Fitting an antibody to a plasmid stabilization protein

The chemical problem was to cover a largely helical surface where hydrophobic side chains sit among charges of both signs. Burying the former is generally favorable, but a charge pulled out of water needs a new partner. The target was a plasmid stabilization protein from Bacteroidota, and the binder an antibody Fv. Every structure and binding effect I describe was computed, and none was measured.

The target sequence: MQIEVYSSFVRDSKKLPATIKVDIAEAISLMQTAKTFSDIPRVKAMQGGKKAKNAYRMRIADYRICFFFRNENIELVRVLPRKEVYKVFP

The starting heavy and light chains: VH: QVQLQQPGAELVKPGASVKMSCKASGYTSTFYFITWVKQRPGQGLEWIGDILMDVGFTNYNEKFKSKATLTVDTSSSTAYMQLRSLTSEDSAVYYCARDPNFFFYLFDNRAYWGQGTSVTVSS VL: DIVLTQSPVSLAVSLGQRATISCRASESLQYRSYIFLYWYQQKPGQAPKLLIYRASNLESGIPARFSGSGSRTDFTLTIHPVEADDVATYYCQQVFSDNLTFGGGTKLEIK

Co-folded model of the target and the binder:
Amino acid sequence: MQIEVYSSFVRDSKKLPATIKVDIAEAISLMQTAKTFSDIPRVKAMQGGKKAKNAYRMRIADYRICFFFRNENIELVRVLPRKEVYKVFP
Amino acid sequence: QVQLQQPGAELVKPGASVKMSCKASGYTSTFYFITWVKQRPGQGLEWIGDILMDVGFTNYNEKFKSKATLTVDTSSSTAYMQLRSLTSEDSAVYYCARDPNFFFYLFDNRAYWGQGTSVTVSS
Amino acid sequence: DIVLTQSPVSLAVSLGQRATISCRASESLQYRSYIFLYWYQQKPGQAPKLLIYRASNLESGIPARFSGSGSRTDFTLTIHPVEADDVATYYCQQVFSDNLTFGGGTKLEIK
């Protein structure tokens, strides 16, 4: 799978604990090597109607990788604590 | 193919500043870090800091925060390092390298280095 | 800051023999199966060249006589058989912490 990474994702990841950064890197590797979107583990669709179209989250401990999946591409947008996801994403 | 181009040498006076470039070409990712490394003659390698080419986000070695400023010009894919208040201890070769960024540190392994800029601080 | 201590500081090895270079970290560089330790070769007047990434993975284009091993805090670069082209200084580097650090280097010479 092809992956695009937003500047906001890099900013969010800047101050994360080293263990979470490793878990995120592993998740990105899983996304890259996945043959189909459904092969990616721990993914749920975001709720919220048209604004949440193509919006997903992947669970990483108490954090979530927030991304769009469209045109066979994964667009990494945010990485947030689970309790903050619906406040800012999409 | 990724290539990093650096000027070969800079001759500067004590107390002055110098700004050196690292021009990146051939990259295919959505973002990458440029890492800066100092090496004095006969000495080992010291990490100065890194900068994200796309948005200019920086990480510095605390030792170099008062000495170095990292910037980027995204339109020309060029990273810059400015060294200020130069002394003889700043005489060194300065390398730029493509650092594994957060997205690529499992897949990018800093295989691409500039050939270095030799800075000589003399009166 | 994570301190990397290389040993020996220098060594001389006969052509065809084994060179062994150690790097010890002040903190573990491992999380799960991922190890954030890299090895570089530097010849005089040249930029560093990546040999081994993530402790044990051979970089593309590097001869198979170079290998890396180790985990957590103790790492080894092995060169076997040693060739004349291997005369250089070798550095380990960690990228686990935000403040990246290098080992002090190990100079390899032919005996």

Numbering is sequential along each chain. Each mutant was compared with the best design so far, which I call the parent.

The first mutant combined heavy Phe107Val with light Tyr31Arg. The phenylalanine had rested on target Ser29, while the tyrosine lay against target Thr19 and Val22 and hydrogen-bonded to Asp23. If I had to sum up the prediction in a word, it'd be worse. No reliable pose emerged, so contacts could not explain the loss, and the parent stayed.

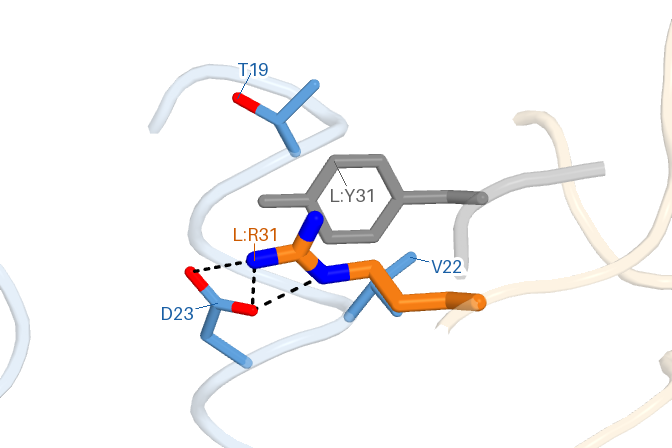
Light Tyr31Arg, with the old side chain gray, the new one orange, and target Thr19, Val22 and Asp23 blue. These views use one predicted model apiece and draw its polar contacts as dashes; the text follows the consensus of the predictions, so the two can differ.

Heavy Tyr105Phe removed a hydroxyl from a CDR-H3 residue with no consistent target contact. The computed binding verdict was roughly steady. The phenylalanine found no lasting partner either, although the pose shifted and nearby rings changed contacts. The mutation was not kept.

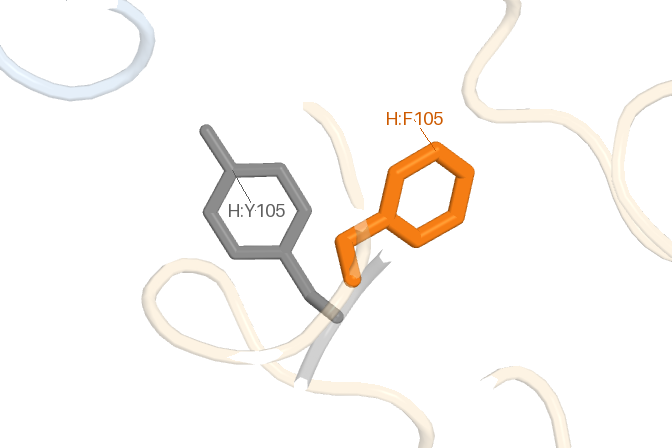
Heavy Tyr105Phe, with the old binder laid onto the new pose.

Next came light Asp98Asn in CDR-L3, where the aspartate had formed a salt bridge with target Lys21. The predicted outcome was a large improvement, and this mutant became the parent. The asparagine hydrogen-bonded to target Lys21 and the backbone of Lys15 and Leu16, and leaned on Lys15. The pose also shifted, bringing heavy Phe33 against target Lys14 and heavy Asp50 into a salt bridge with it. An amide can donate hydrogen bonds where a carboxylate cannot, which probably favored this arrangement.

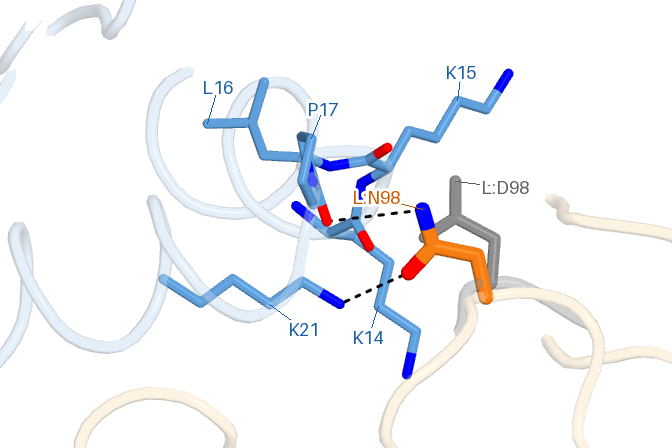
Light Asp98Asn near target Lys15, Leu16 and Lys21, with the old binder laid onto the new pose.

Heavy Phe102Leu was paired with light Phe96Leu. The heavy ring had no stable contact, and the light ring touched target Ala18. This mutant was predicted to be affinity-lowering and was dropped. Heavy Leu102 reached target Val10 and light Leu96 stayed on target Ala18, but light Asn98 lost its bond to the target Leu16 backbone. Smaller side chains may have supported the pose less well, though I could blame neither alone.

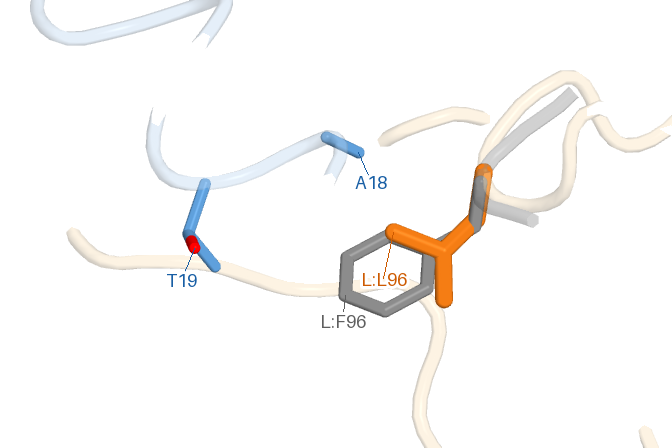
Light Phe96Leu beside target Ala18 and Thr19.

Heavy Tyr105Phe then returned on the newer parent, where the tyrosine still lacked a regular partner. Predicted affinity stayed about the same. The phenylalanine made no lasting contact, suggesting that the hydroxyl mattered little, and the parent kept its tyrosine.

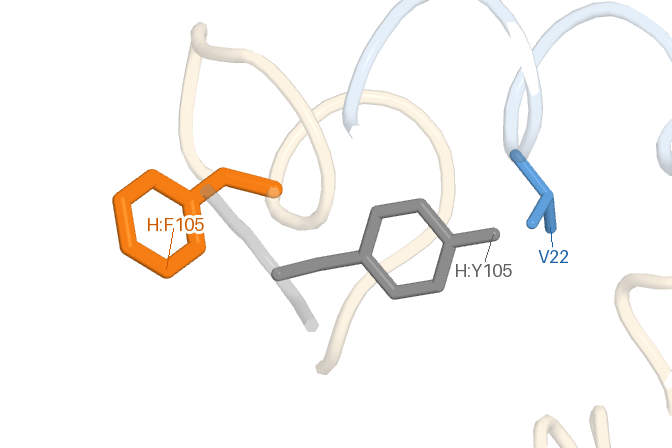
Heavy Tyr105Phe with target Val22.

Heavy Asp50Asn neutralized the CDR-H2 carboxylate paired with target Lys14. In short, modelled binding was far worse, and the aspartate stayed. The asparagine held no target residue, the pose moved, and heavy Phe33 came away from target Val10 and Lys14. Since the two side chains are nearly the same size, I inferred that the charge mattered.

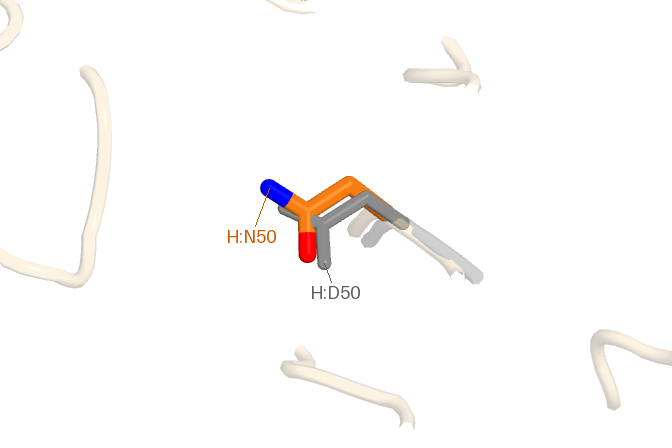
Heavy Asp50Asn, with the old binder laid onto the new pose.

Heavy Phe102Trp enlarged a CDR-H3 ring that had no persistent contact. The computed verdict was essentially steady, so the parent remained. The tryptophan settled against target Lys21 and Ala25, but heavy Phe103 left target Val5, and light Asn98 lost its bond to the target Leu16 backbone. Gains and losses may have cancelled.

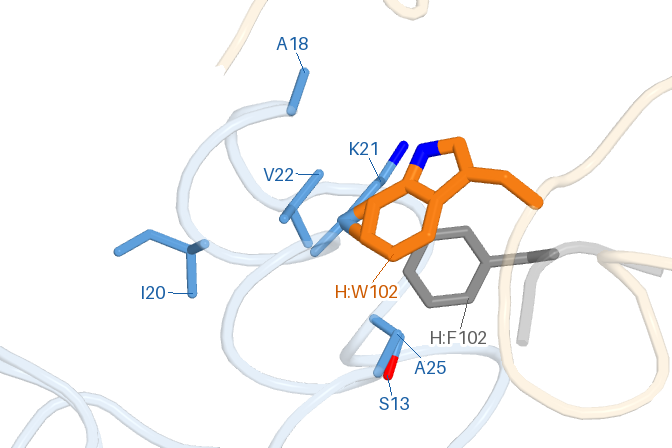
Heavy Phe102Trp among target residues including Lys21, Val22 and Ala25.

Heavy Asp54Gly removed a CDR-H2 side chain that hydrogen-bonded to target Ser7. The expected outcome for binding was a decline, and the mutant was set aside. Glycine offered the target no contact, although heavy Phe57 gained target Lys14 and Lys15. That packing apparently could not replace the hydrogen bond.

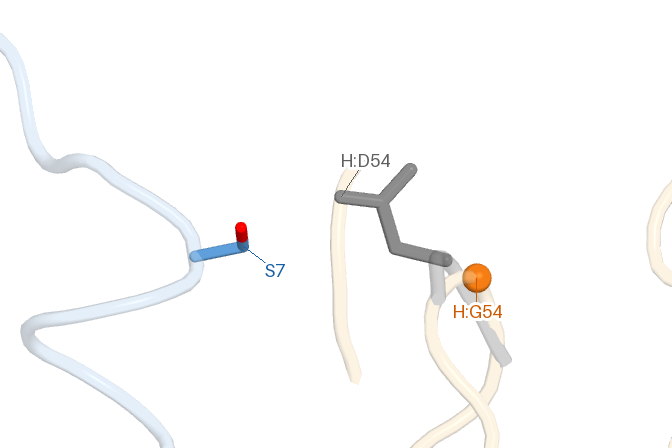
Heavy Asp54Gly beside target Ser7.

In CDR-H1, heavy Phe31Leu replaced a ring lying against target Tyr6 and Ser7. The mutation was predicted to be affinity-enhancing and was carried forward. Leucine touched target Val5 and Ser7, while heavy Asp54 packed against target Ser7 and heavy Phe57 against target Lys14. Heavy Phe103 gave up target Val5. Perhaps the smaller side chain let the neighboring loop sit closer.

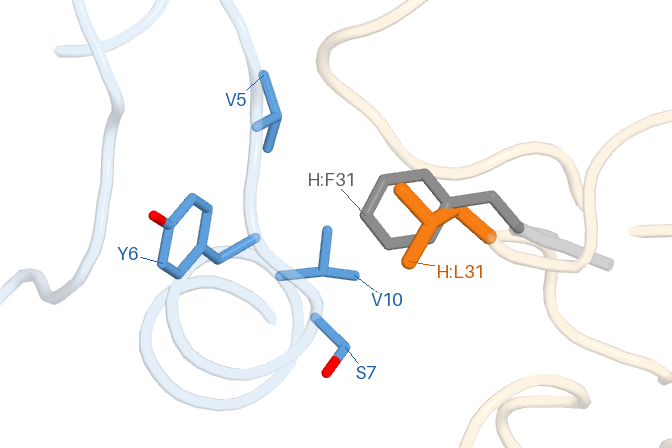
Heavy Phe31Leu with target Val5, Tyr6, Ser7 and Val10.

Heavy Leu52Thr and heavy Leu106Ile together changed leucines that rested on target Val10 and Ala25, respectively. Predicted affinity went down sharply, and both leucines stayed. Neither replacement held a contact, and heavy Val55 and Phe57 lost target Ser7 and Lys14, respectively. Threonine and isoleucine branch close to the backbone and may have fitted poorly, but their effects were not separated.

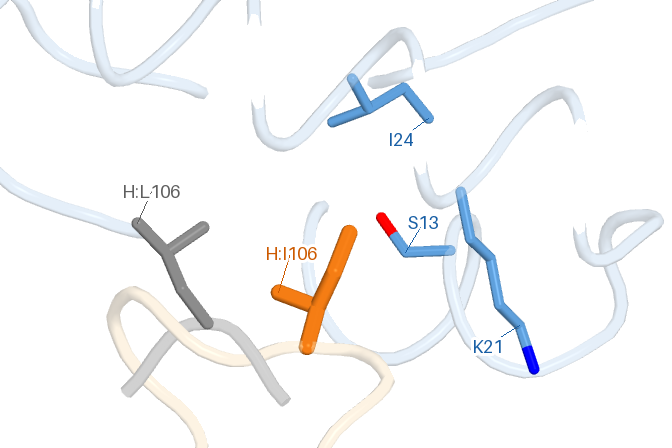
Heavy Leu106Ile near target Ser13, Lys21 and Ile24, with the old binder laid onto the new pose.

Heavy Phe104Asp put a charge in place of a CDR-H3 ring with no settled contact. My word for this prediction would be neutral, and the parent was unchanged. The aspartate also went unpartnered, while light Tyr31 lost its hydrogen bond to target Asp23. Tolerance of such a drastic swap suggested that this position contributed little.

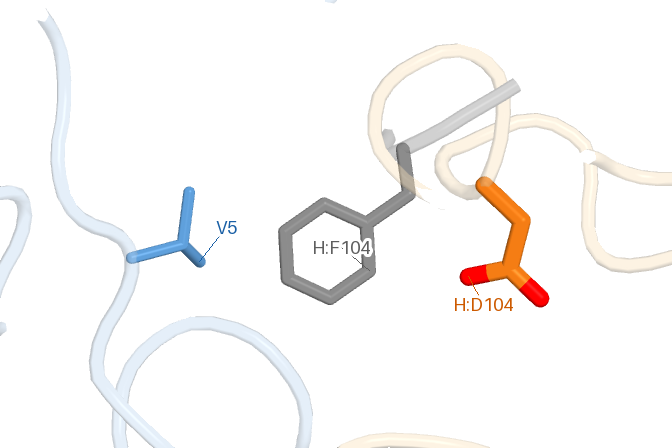
Heavy Phe104Asp with target Val5.

Heavy Asp50Lys came with light Tyr31Leu. The aspartate had paired with target Lys14, and the tyrosine had engaged target Thr19, Val22 and Asp23. The computed verdict was that binding worsened greatly, and neither mutation was kept. The pose was too uncertain to interpret. Repulsion between lysines was a plausible cause, though losing the tyrosine could also have contributed.

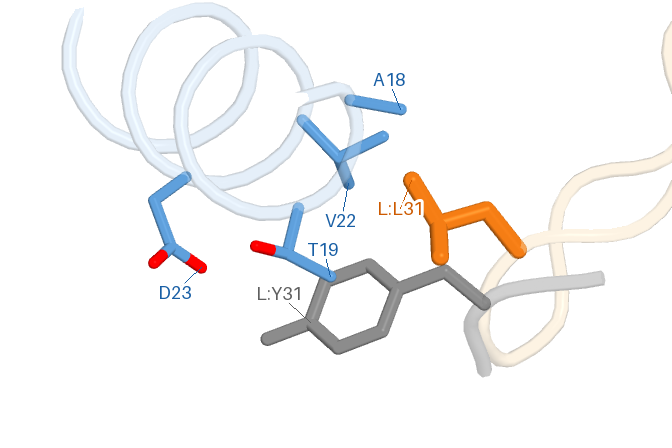
Light Tyr31Leu with target Ala18, Thr19, Val22 and Asp23.

Heavy Ser29Phe came with heavy Val55Asp. The serine had no regular contact, and the valine touched target Ser7. The predicted outcome was an improvement, making this the parent. Heavy Phe29 found no partner, but heavy Asp55 formed a salt bridge with target Arg11, against which heavy Phe33 and Leu52 now packed. Some contacts lapsed, including that of heavy Leu52 with target Val10. The new charge pair offered a likely explanation, although neither mutation was tested alone.

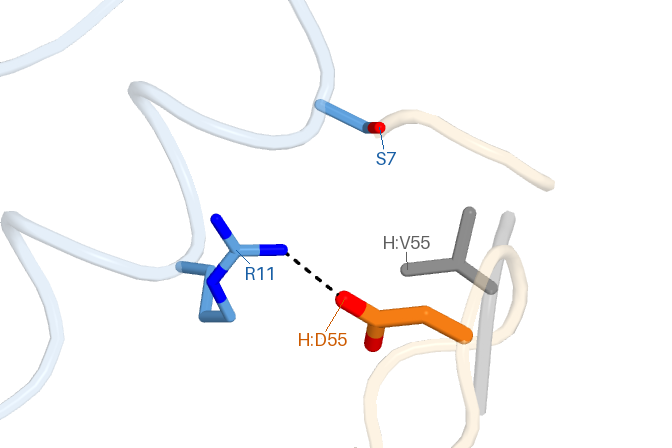
Heavy Val55Asp with target Ser7 and Arg11.

Heavy Phe33Leu and heavy Asp50Tyr changed the ring spanning target Val10, Arg11 and Lys14, and the carboxylate paired with that lysine. The mutant was modelled as strongly affinity-lowering and was discarded. Both new side chains touched target Lys14, but the salt bridge was gone and the leucine covered less than the ring had. This again pointed to the charge, with the ring's share unresolved.

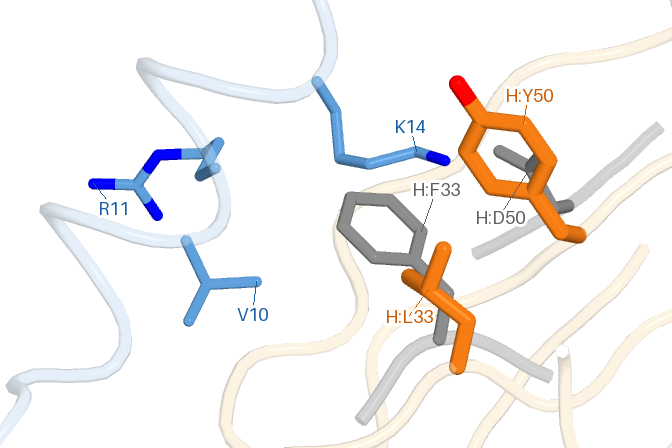
Heavy Phe33Leu and Asp50Tyr with target Val10, Arg11 and Lys14.

Heavy Asp54Gln lengthened and neutralized a residue that both touched and hydrogen-bonded to target Ser7. Predicted affinity went down, and the parent stood. Glutamine kept the packing without the hydrogen bond, and heavy Phe33 lost target Arg11. As with glycine, the missing bond seemed the likely cost.

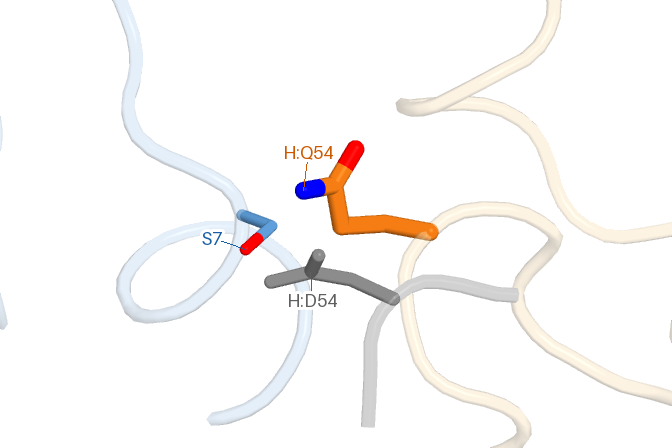
Heavy Asp54Gln beside target Ser7.

The best design overall thus carried light Asp98Asn with heavy Ser29Phe, Phe31Leu and Val55Asp. It was predicted to bind far better than the start, and its interface was modelled with confidence.

Its sequence: VH: QVQLQQPGAELVKPGASVKMSCKASGYTFTLYFITWVKQRPGQGLEWIGDILMDDGFTNYNEKFKSKATLTVDTSSSTAYMQLRSLTSEDSAVYYCARDPNFFFYLFDNRAYWGQGTSVTVSS VL: DIVLTQSPVSLAVSLGQRATISCRASESLQYRSYIFLYWYQQKPGQAPKLLIYRASNLESGIPARFSGSGSRTDFTLTIHPVEADDVATYYCQQVFSNNLTFGGGTKLEIK

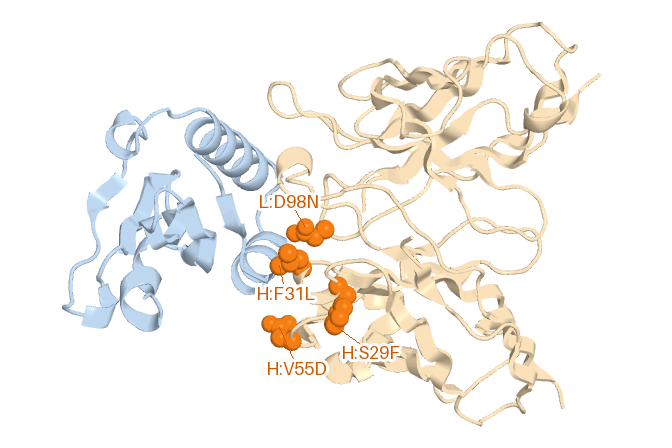
The final complex, with the target pale blue, the binder pale orange and the side chains that differ from the start as orange spheres.

So what did this target want? The predictions favored carboxylates facing its basic patch: heavy Asp50 and Asp99 at target Lys14, and heavy Asp55 at target Arg11, with heavy Phe33 lying across both. At target Ser7 they favored a short hydrogen-bond acceptor, heavy Asp54, and leucine over phenylalanine at heavy position 31. At light position 98 they preferred a neutral amide that could bond to the target backbone, even at the price of a salt bridge.

In the final model, heavy Phe102, Phe103, Tyr105 and Leu106 covered the hydrophobic face around target Ala25 and Ile28, though these contacts varied between models, and heavy positions 102 and 105 each tolerated another aromatic ring. Light Tyr31, Tyr34, Phe36 and Phe96 gathered around target Ala18 and Val22, and light Arg32 paired with target Asp23 and Glu26. The predictions argued against removing the charge at heavy position 50 or the hydrogen bond at heavy position 54. Less certainly, because the mutations came in pairs, they also argued against giving up those light-chain rings that were tested, Tyr31 and Phe96, or trading heavy Leu52 and Leu106 for side chains branched near the backbone.